Swapping residues in a minibinder against a copper-binding protein

The surface covered by the binder consisted of several strands and their neighboring loops on a copper-binding protein from Rhodobacterales. It mixed methionines and histidines with small alanines and positively charged side chains. The binder, a miniprotein of 86 residues, met it with a short strand, a helix and part of a second helix further along the chain.

Target sequence: MATTESGLILRDGFARAATPAAKAGAAFVVIENPTDMPDRLLAASTDAAKRVELHTHSMTDSGVMRMLHLPEGFEIPAGGQLVLERGGHHVMMMGLTRGLADGDAVEVTFTFERAGPVTVTLPVDLQRGAHGG

Starting binder sequence: DYEIVFYPGSGSIGAELFELFEMLLSVIEEAGIDTKIFFEFVRAALNGKVKKAKKLEKKIRKKLDKDDREAFEVFLKILRKYREEQ

All structures and binding outcomes described here came from prediction, and none was measured. Each trial made one or two swaps in the reference, meaning the best design so far, and compared the variant with it.

At the start, the binder's strand paired with the target's backbone at M65 and M67. Its first helix lay across the target's histidines and nearby alanines, while its fourth helix sat beside the target loop containing K23.

Trial 1 made the swap E19D in the first helix, where the glutamate formed salt bridges with the target's R16 and R86. The predicted consequence was weakened binding. Aspartate kept the bridge to R86 and gained a hydrogen bond to the backbone of target G87, but lost R16. It has the same charge as glutamate and one carbon less, so it was probably too short to serve both arginines.

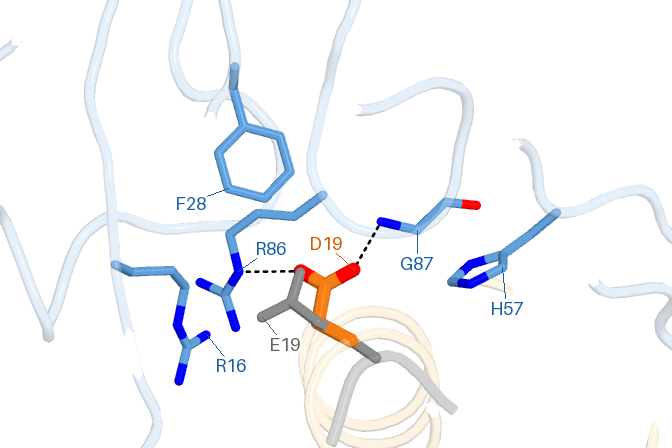
E19D is shown near target R16, R86 and G87, with the old side chain gray, the new one orange and target residues blue, as in all the close-ups. Dashes in these pictures mark polar contacts in a single prediction; the text follows the consensus of the predictions, so the two can differ.

Trial 2 tested D1Y at the binder's N terminus, where aspartate rested against target L68 and hydrogen-bonded to the backbone of H69. The D1Y variant was predicted to bind about as well as the reference, which stayed in place. Tyrosine gave up the hydrogen bond and lay against target R66 and L68, perhaps an even trade of polar contact for buried surface.

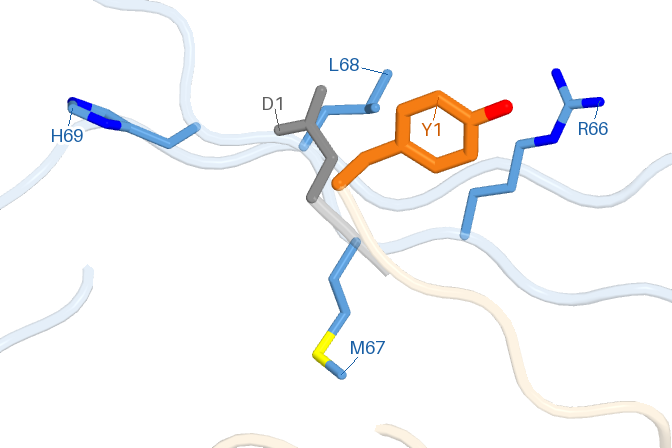
D1Y is shown with target R66, M67, L68 and H69.

Trial 3 replaced the glutamate bridging target R16 and R86 with an aromatic residue, E19Y. For this variant, modelled binding deteriorated. Tyrosine hydrogen-bonded to R16 and also touched target A26, F28 and R86, but it could form no salt bridge. A broader footprint apparently did not repay the loss of a negative charge between two arginines.

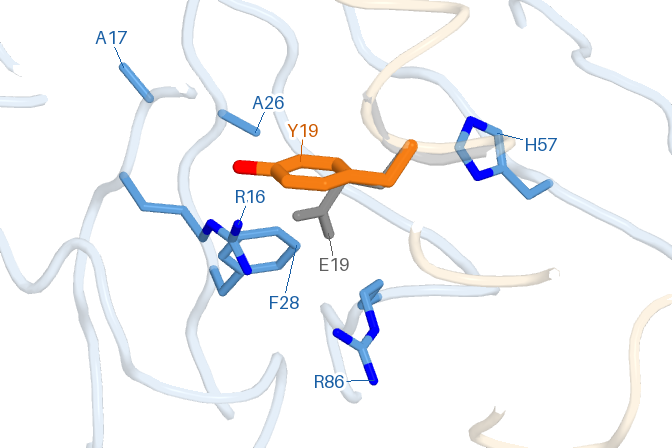
E19Y is shown with target residues including R16, A26, F28 and R86.

Trial 4 combined I4F and E70I. The binder's I4 made a backbone hydrogen bond with target M65, and E70, in the fourth helix, only grazed target T19. Computationally, the binder carrying both swaps bound comparably to the reference, and neither was kept. I70 settled against T19, while F4 lost the backbone bond and made only faint contact with target V64 and M65. A gain may have offset a loss, or both changes may have mattered little.

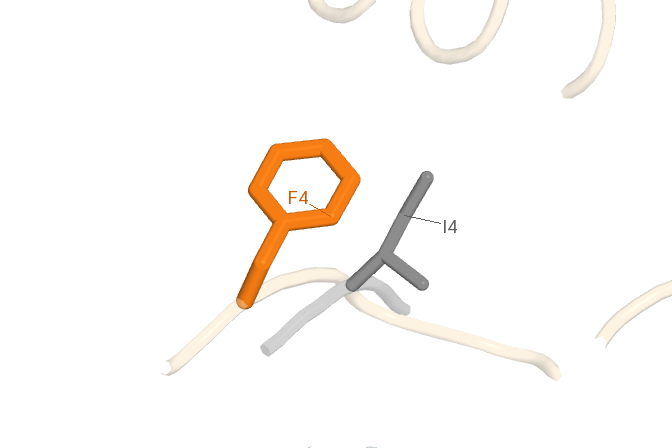
I4F is shown with the old binder laid onto the new pose, and no target residue lies close enough to be drawn.

Trial 5 introduced E16Y in the first helix, where glutamate had only fleeting contact with target R16, R86 and G129. The predicted consequence was strengthened binding, and the variant became the reference. Tyrosine lay against target R86 and A130, and further along the helix the binder's A15, M23 and V27 picked up contacts. An aromatic ring can offer a broad face to an arginine side chain, which may have helped seat the helix. Unlike E19, the glutamate removed here had no steady salt bridge to lose.

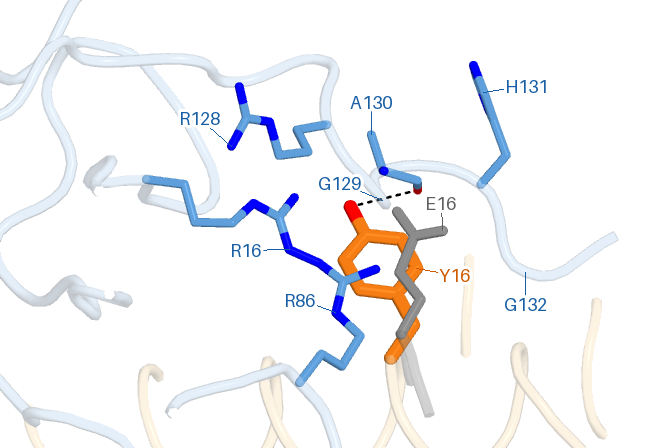
E16Y is shown with target R16, R86 and the segment from R128 to G132.

Trial 6 applied Y16Q to the tyrosine now touching target R86 and A130. The Y16Q variant was predicted to bind the target worse. Glutamine found no lasting partner, the binder's A15 and E19 lost some contact with R86, and its F6 lost a backbone bond to target G63. This suggested that tyrosine had helped through its ring, and that merely removing the negative charge was not enough.

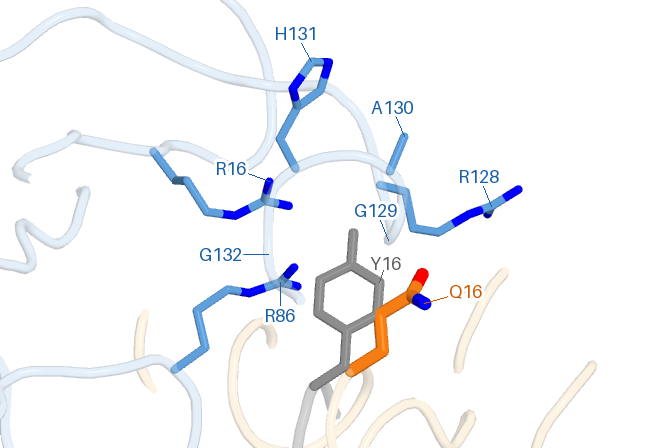
Y16Q is shown with target residues including R16, R86 and A130.

Trial 7 made the swap E22V in the first helix. The glutamate hydrogen-bonded to three target histidines, H55, H57 and H90, and leaned against M92. For the E22V variant, predicted binding deteriorated sharply. Valine touched target M67 and M92 but made none of the hydrogen bonds. Although methionines flank this spot, a small hydrophobic group probably left the histidines covered without a polar partner.

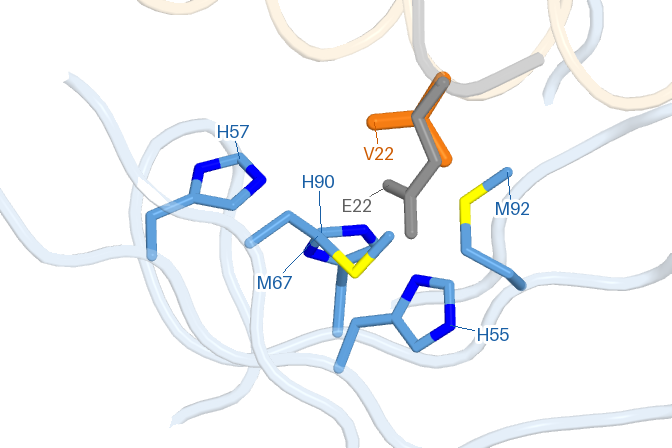
E22V is shown with target H55, H57, M67, H90 and M92.

Trial 8 paired F6M with I78K. The binder's F6, just past its strand, made a backbone hydrogen bond with target G63 and rested on M65, whereas I78 in the fourth helix had no regular contact with the target. Computationally, the double variant bound more favorably than the reference and replaced it. M6 kept the same contacts as phenylalanine, and K78 likewise had no steady partner. Flexible methionine may have fitted M65 better, or lysine may have suited its place on the helix, but the contacts did not explain the gain or assign it to either swap. The reference now carried E16Y, F6M and I78K.

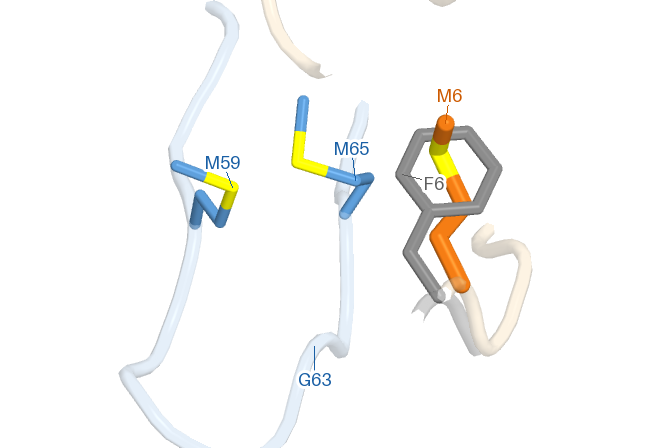
F6M is shown with target M59, G63 and M65.

Trial 9 combined I4A with E19D, altering the strand residue paired with target M65 and the glutamate bridging target R16 and R86. The predicted consequence was greatly weakened binding. A4 kept its backbone bond, but D19 again lost R16, and the binder's M6 and P8 lost their hold on target G63, M65 and S62. E19D alone had cost less in an earlier design, so shrinking I4 may have added to the damage by loosening the adjoining loop, though I4A was not tested separately.

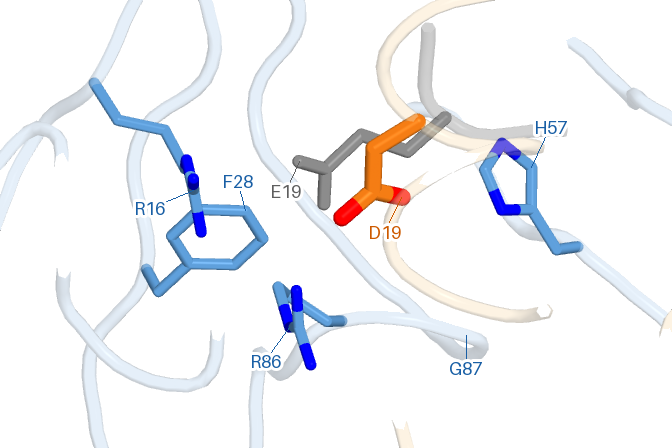
E19D is shown with target residues including R16, R86 and G87.

Trial 10 joined Y7K and E22D. The binder's loop residue Y7 only brushed target G63, while E22 was bonded to target H55, H57 and H90. This variant was predicted to bind far worse. The model could not place it on the target with confidence, so no new contacts could be read. Aspartate may have been too short for the histidines, in keeping with the loss seen when valine removed those bonds, but Y7K could also have contributed.

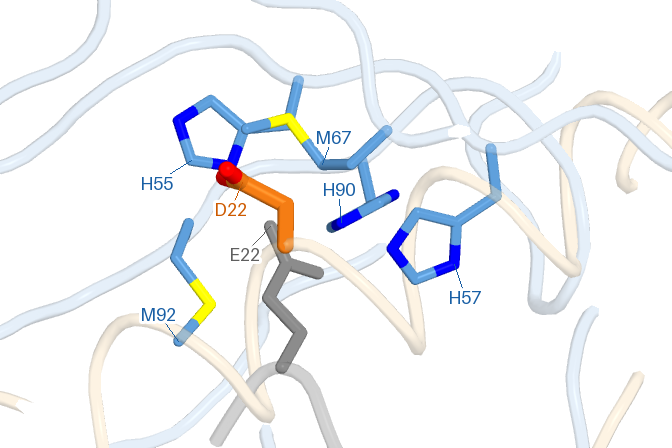
E22D is shown near target H55, H57 and H90, with the variant laid onto the earlier design's pose.

Trial 11 tested Y7H, changing only the tyrosine that skimmed target G63. For the Y7H variant, computed binding deteriorated. Histidine made the same marginal contact, so the interface offered no clear explanation. Tyrosine may have supported the shape of the binder's own loop.

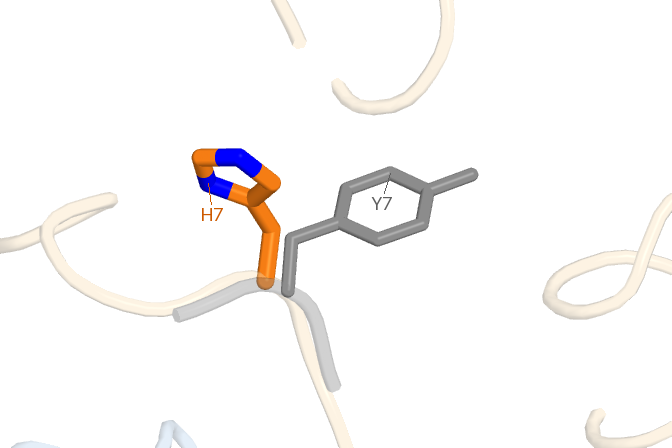
Y7H is shown, with no target residue close enough to be drawn.

Trial 12 brought together E19N and E29R in the first helix. E19 bridged target R16 and R86, and E29 formed a salt bridge with target R51. Computationally, the binder carrying these swaps bound less favorably than the reference. N19 still touched R86 but formed no salt bridge, and R29 had no stable partner, although the binder's E30 found target K50. Both swaps removed an acid facing arginine, so either or both could have been responsible.

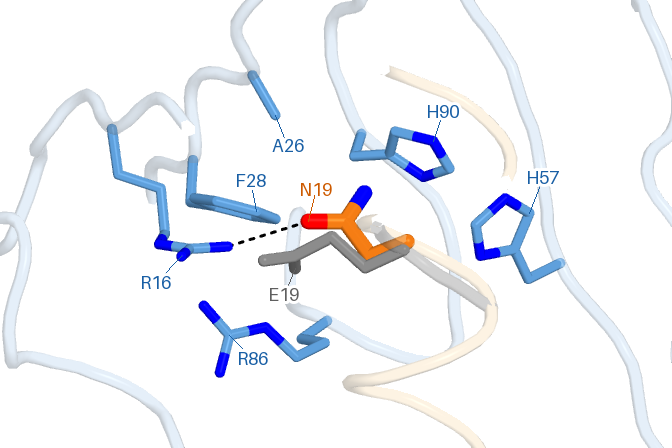
E19N is shown with target residues including R16, F28 and R86.

Trial 13 reversed a charge with E70R, where glutamate lay at the fringe of the interface by target T19. The predicted consequence was preserved binding, and the reference was retained. Arginine came no more firmly into contact with T19, suggesting that charge mattered little here.

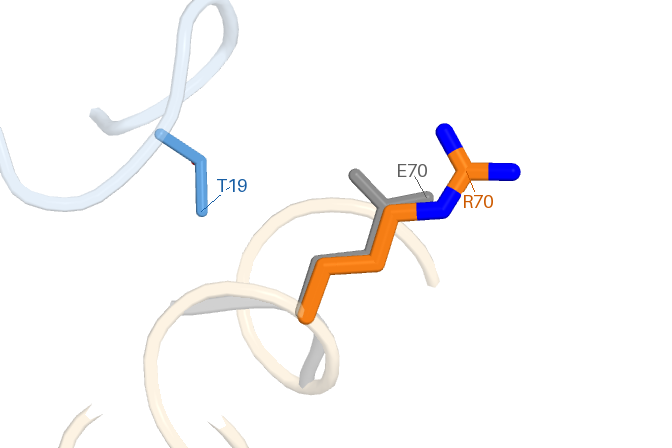
E70R is shown with target T19.

Trial 14 tried E70H at the same glutamate, loosely adjacent to target T19. The E70H variant was modelled to bind about as well as the reference and was not adopted. Histidine did rest against T19, as isoleucine had. A small added contact at this edge seemed to be worth little.

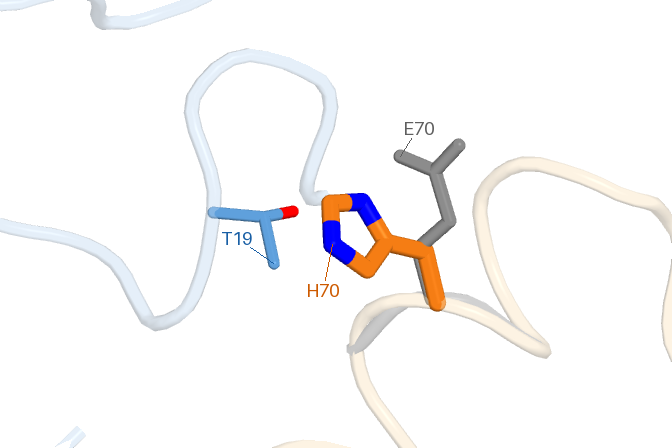
E70H is shown with target T19.

Trial 15 made the swap A71Y in the fourth helix, where alanine lightly touched target A18, T19 and A22. For the A71Y variant, predicted binding deteriorated. Tyrosine pressed against A18 and A22 and hydrogen-bonded to the backbone of target A24. However, the binder's L20 lost target A18, and its M23 lost target R16 and A17. The large ring probably won its contacts by displacing those of the first helix.

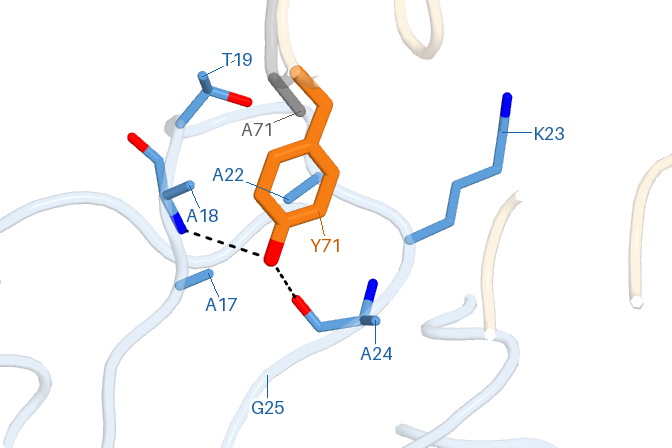
A71Y is shown with target residues including A18, T19, A22 and A24.

Trial 16 paired A15V with D68S. The binder's A15 sat loosely near target M65, R86 and G87, and D68 in the fourth helix formed a salt bridge with target K23. Computationally, this variant bound less favorably than the reference. V15 added no firm contact, S68 scarcely reached K23, and the binder's Y16 and E19 lost some contact with R86. The missing salt bridge was a plausible cause, as was disturbance of the helix by the branched valine.

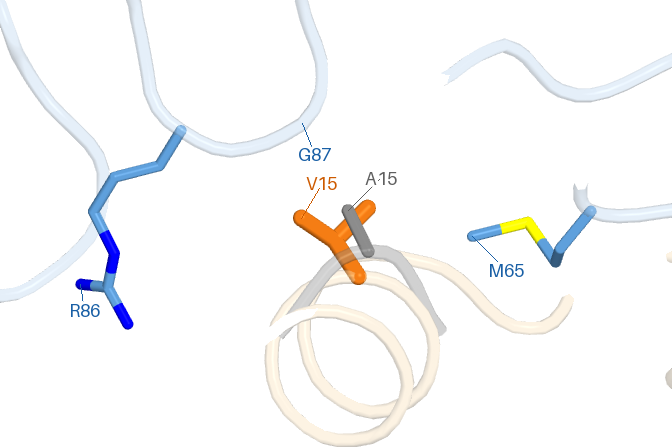
A15V is shown with target M65, R86 and G87.

Trial 17 combined Y2F with D68S. The binder's Y2 lay against target M67 and paired with its backbone, while D68 bridged to target K23. The predicted consequence was weakened binding. F2 retained both contacts with M67, whereas S68 again lost the salt bridge. Two setbacks sharing D68S made that bridge the likelier explanation, though the swap was never tested alone.

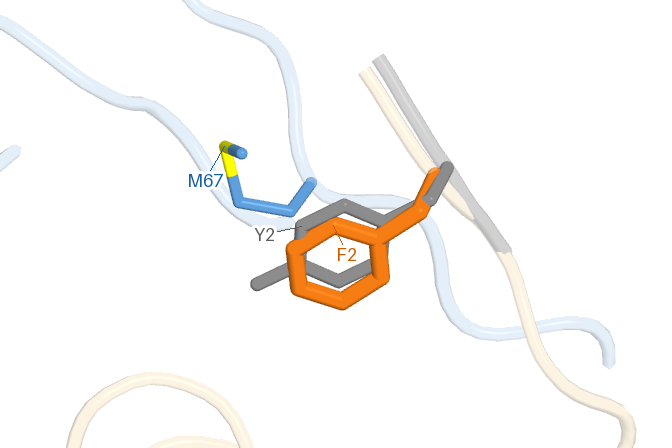
Y2F is shown with target M67.

Trial 18 tested A15L and A71G. The first alanine lay just within reach of target M65, R86 and G87, and the second within reach of target A18, T19 and A22. The variant was predicted to bind the target worse. L15 made firmer contact with R86 and G87 and G71 remained marginal, while the binder's E29 lost its bridge to target R51 and its E30 lost target G95. Leucine may have tilted the first helix, or glycine may have destabilized the fourth, and the two effects could not be separated.

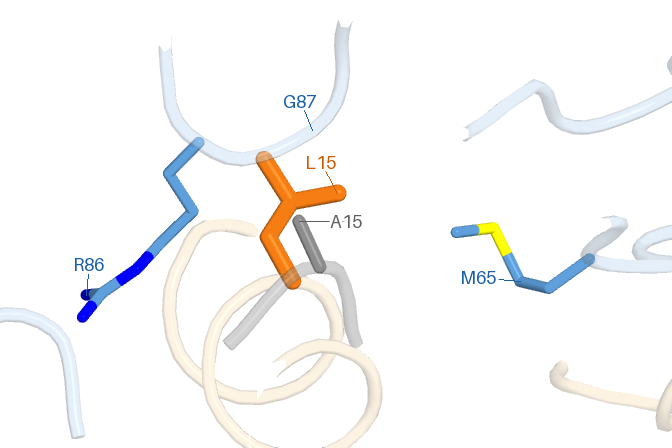
A15L is shown with target M65, R86 and G87.

The best design overall was the one from trial 8, carrying F6M, E16Y and I78K. It was predicted to bind far better than the starting binder, with a confidently modelled interface.

Final binder sequence: DYEIVMYPGSGSIGAYLFELFEMLLSVIEEAGIDTKIFFEFVRAALNGKVKKAKKLEKKIRKKLDKDDREAFEVFLKKLRKYREEQ

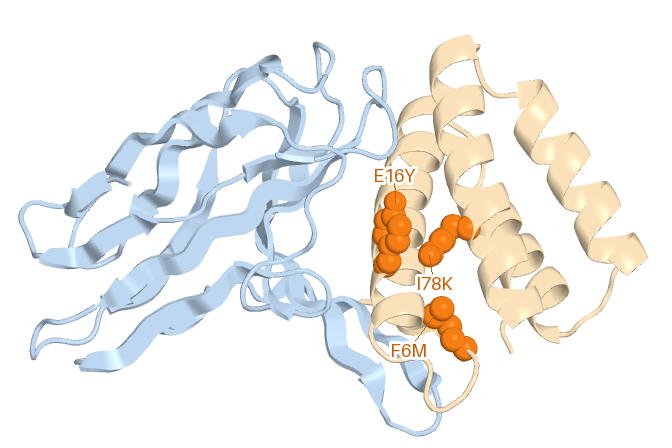
The whole final complex is shown with the target pale blue, the binder pale orange and the side chains that differ from the start as orange spheres.

The predictions favored a binder whose first helix presented two glutamates: E22 for the target's H55, H57 and H90, and E19 for its R16 and R86. Every variant that shortened or neutralized either one fared worse. They also favored tyrosine at binder position 16, against target R86. Around these residues, the binder's F18, L20 and M23 supplied hydrophobic contact, although they were never varied. Its strand and following loop paired with the target's backbone at M67, M65 and G63, with methionine at position 6 in the best design and tyrosine preferred to histidine at position 7. On the less direct evidence of paired swaps, acids at binder positions 29 and 68 were worth keeping for target R51 and K23, as was a bulky side chain at position 4.

Binder positions 1 and 70 tolerated the swaps tried without predicted benefit, while alanine remained the favored choice at 15 and 71. Above all, the predictions argued against giving up a well-placed acid, or adding bulk whose new contacts came at the expense of the first helix's existing ones.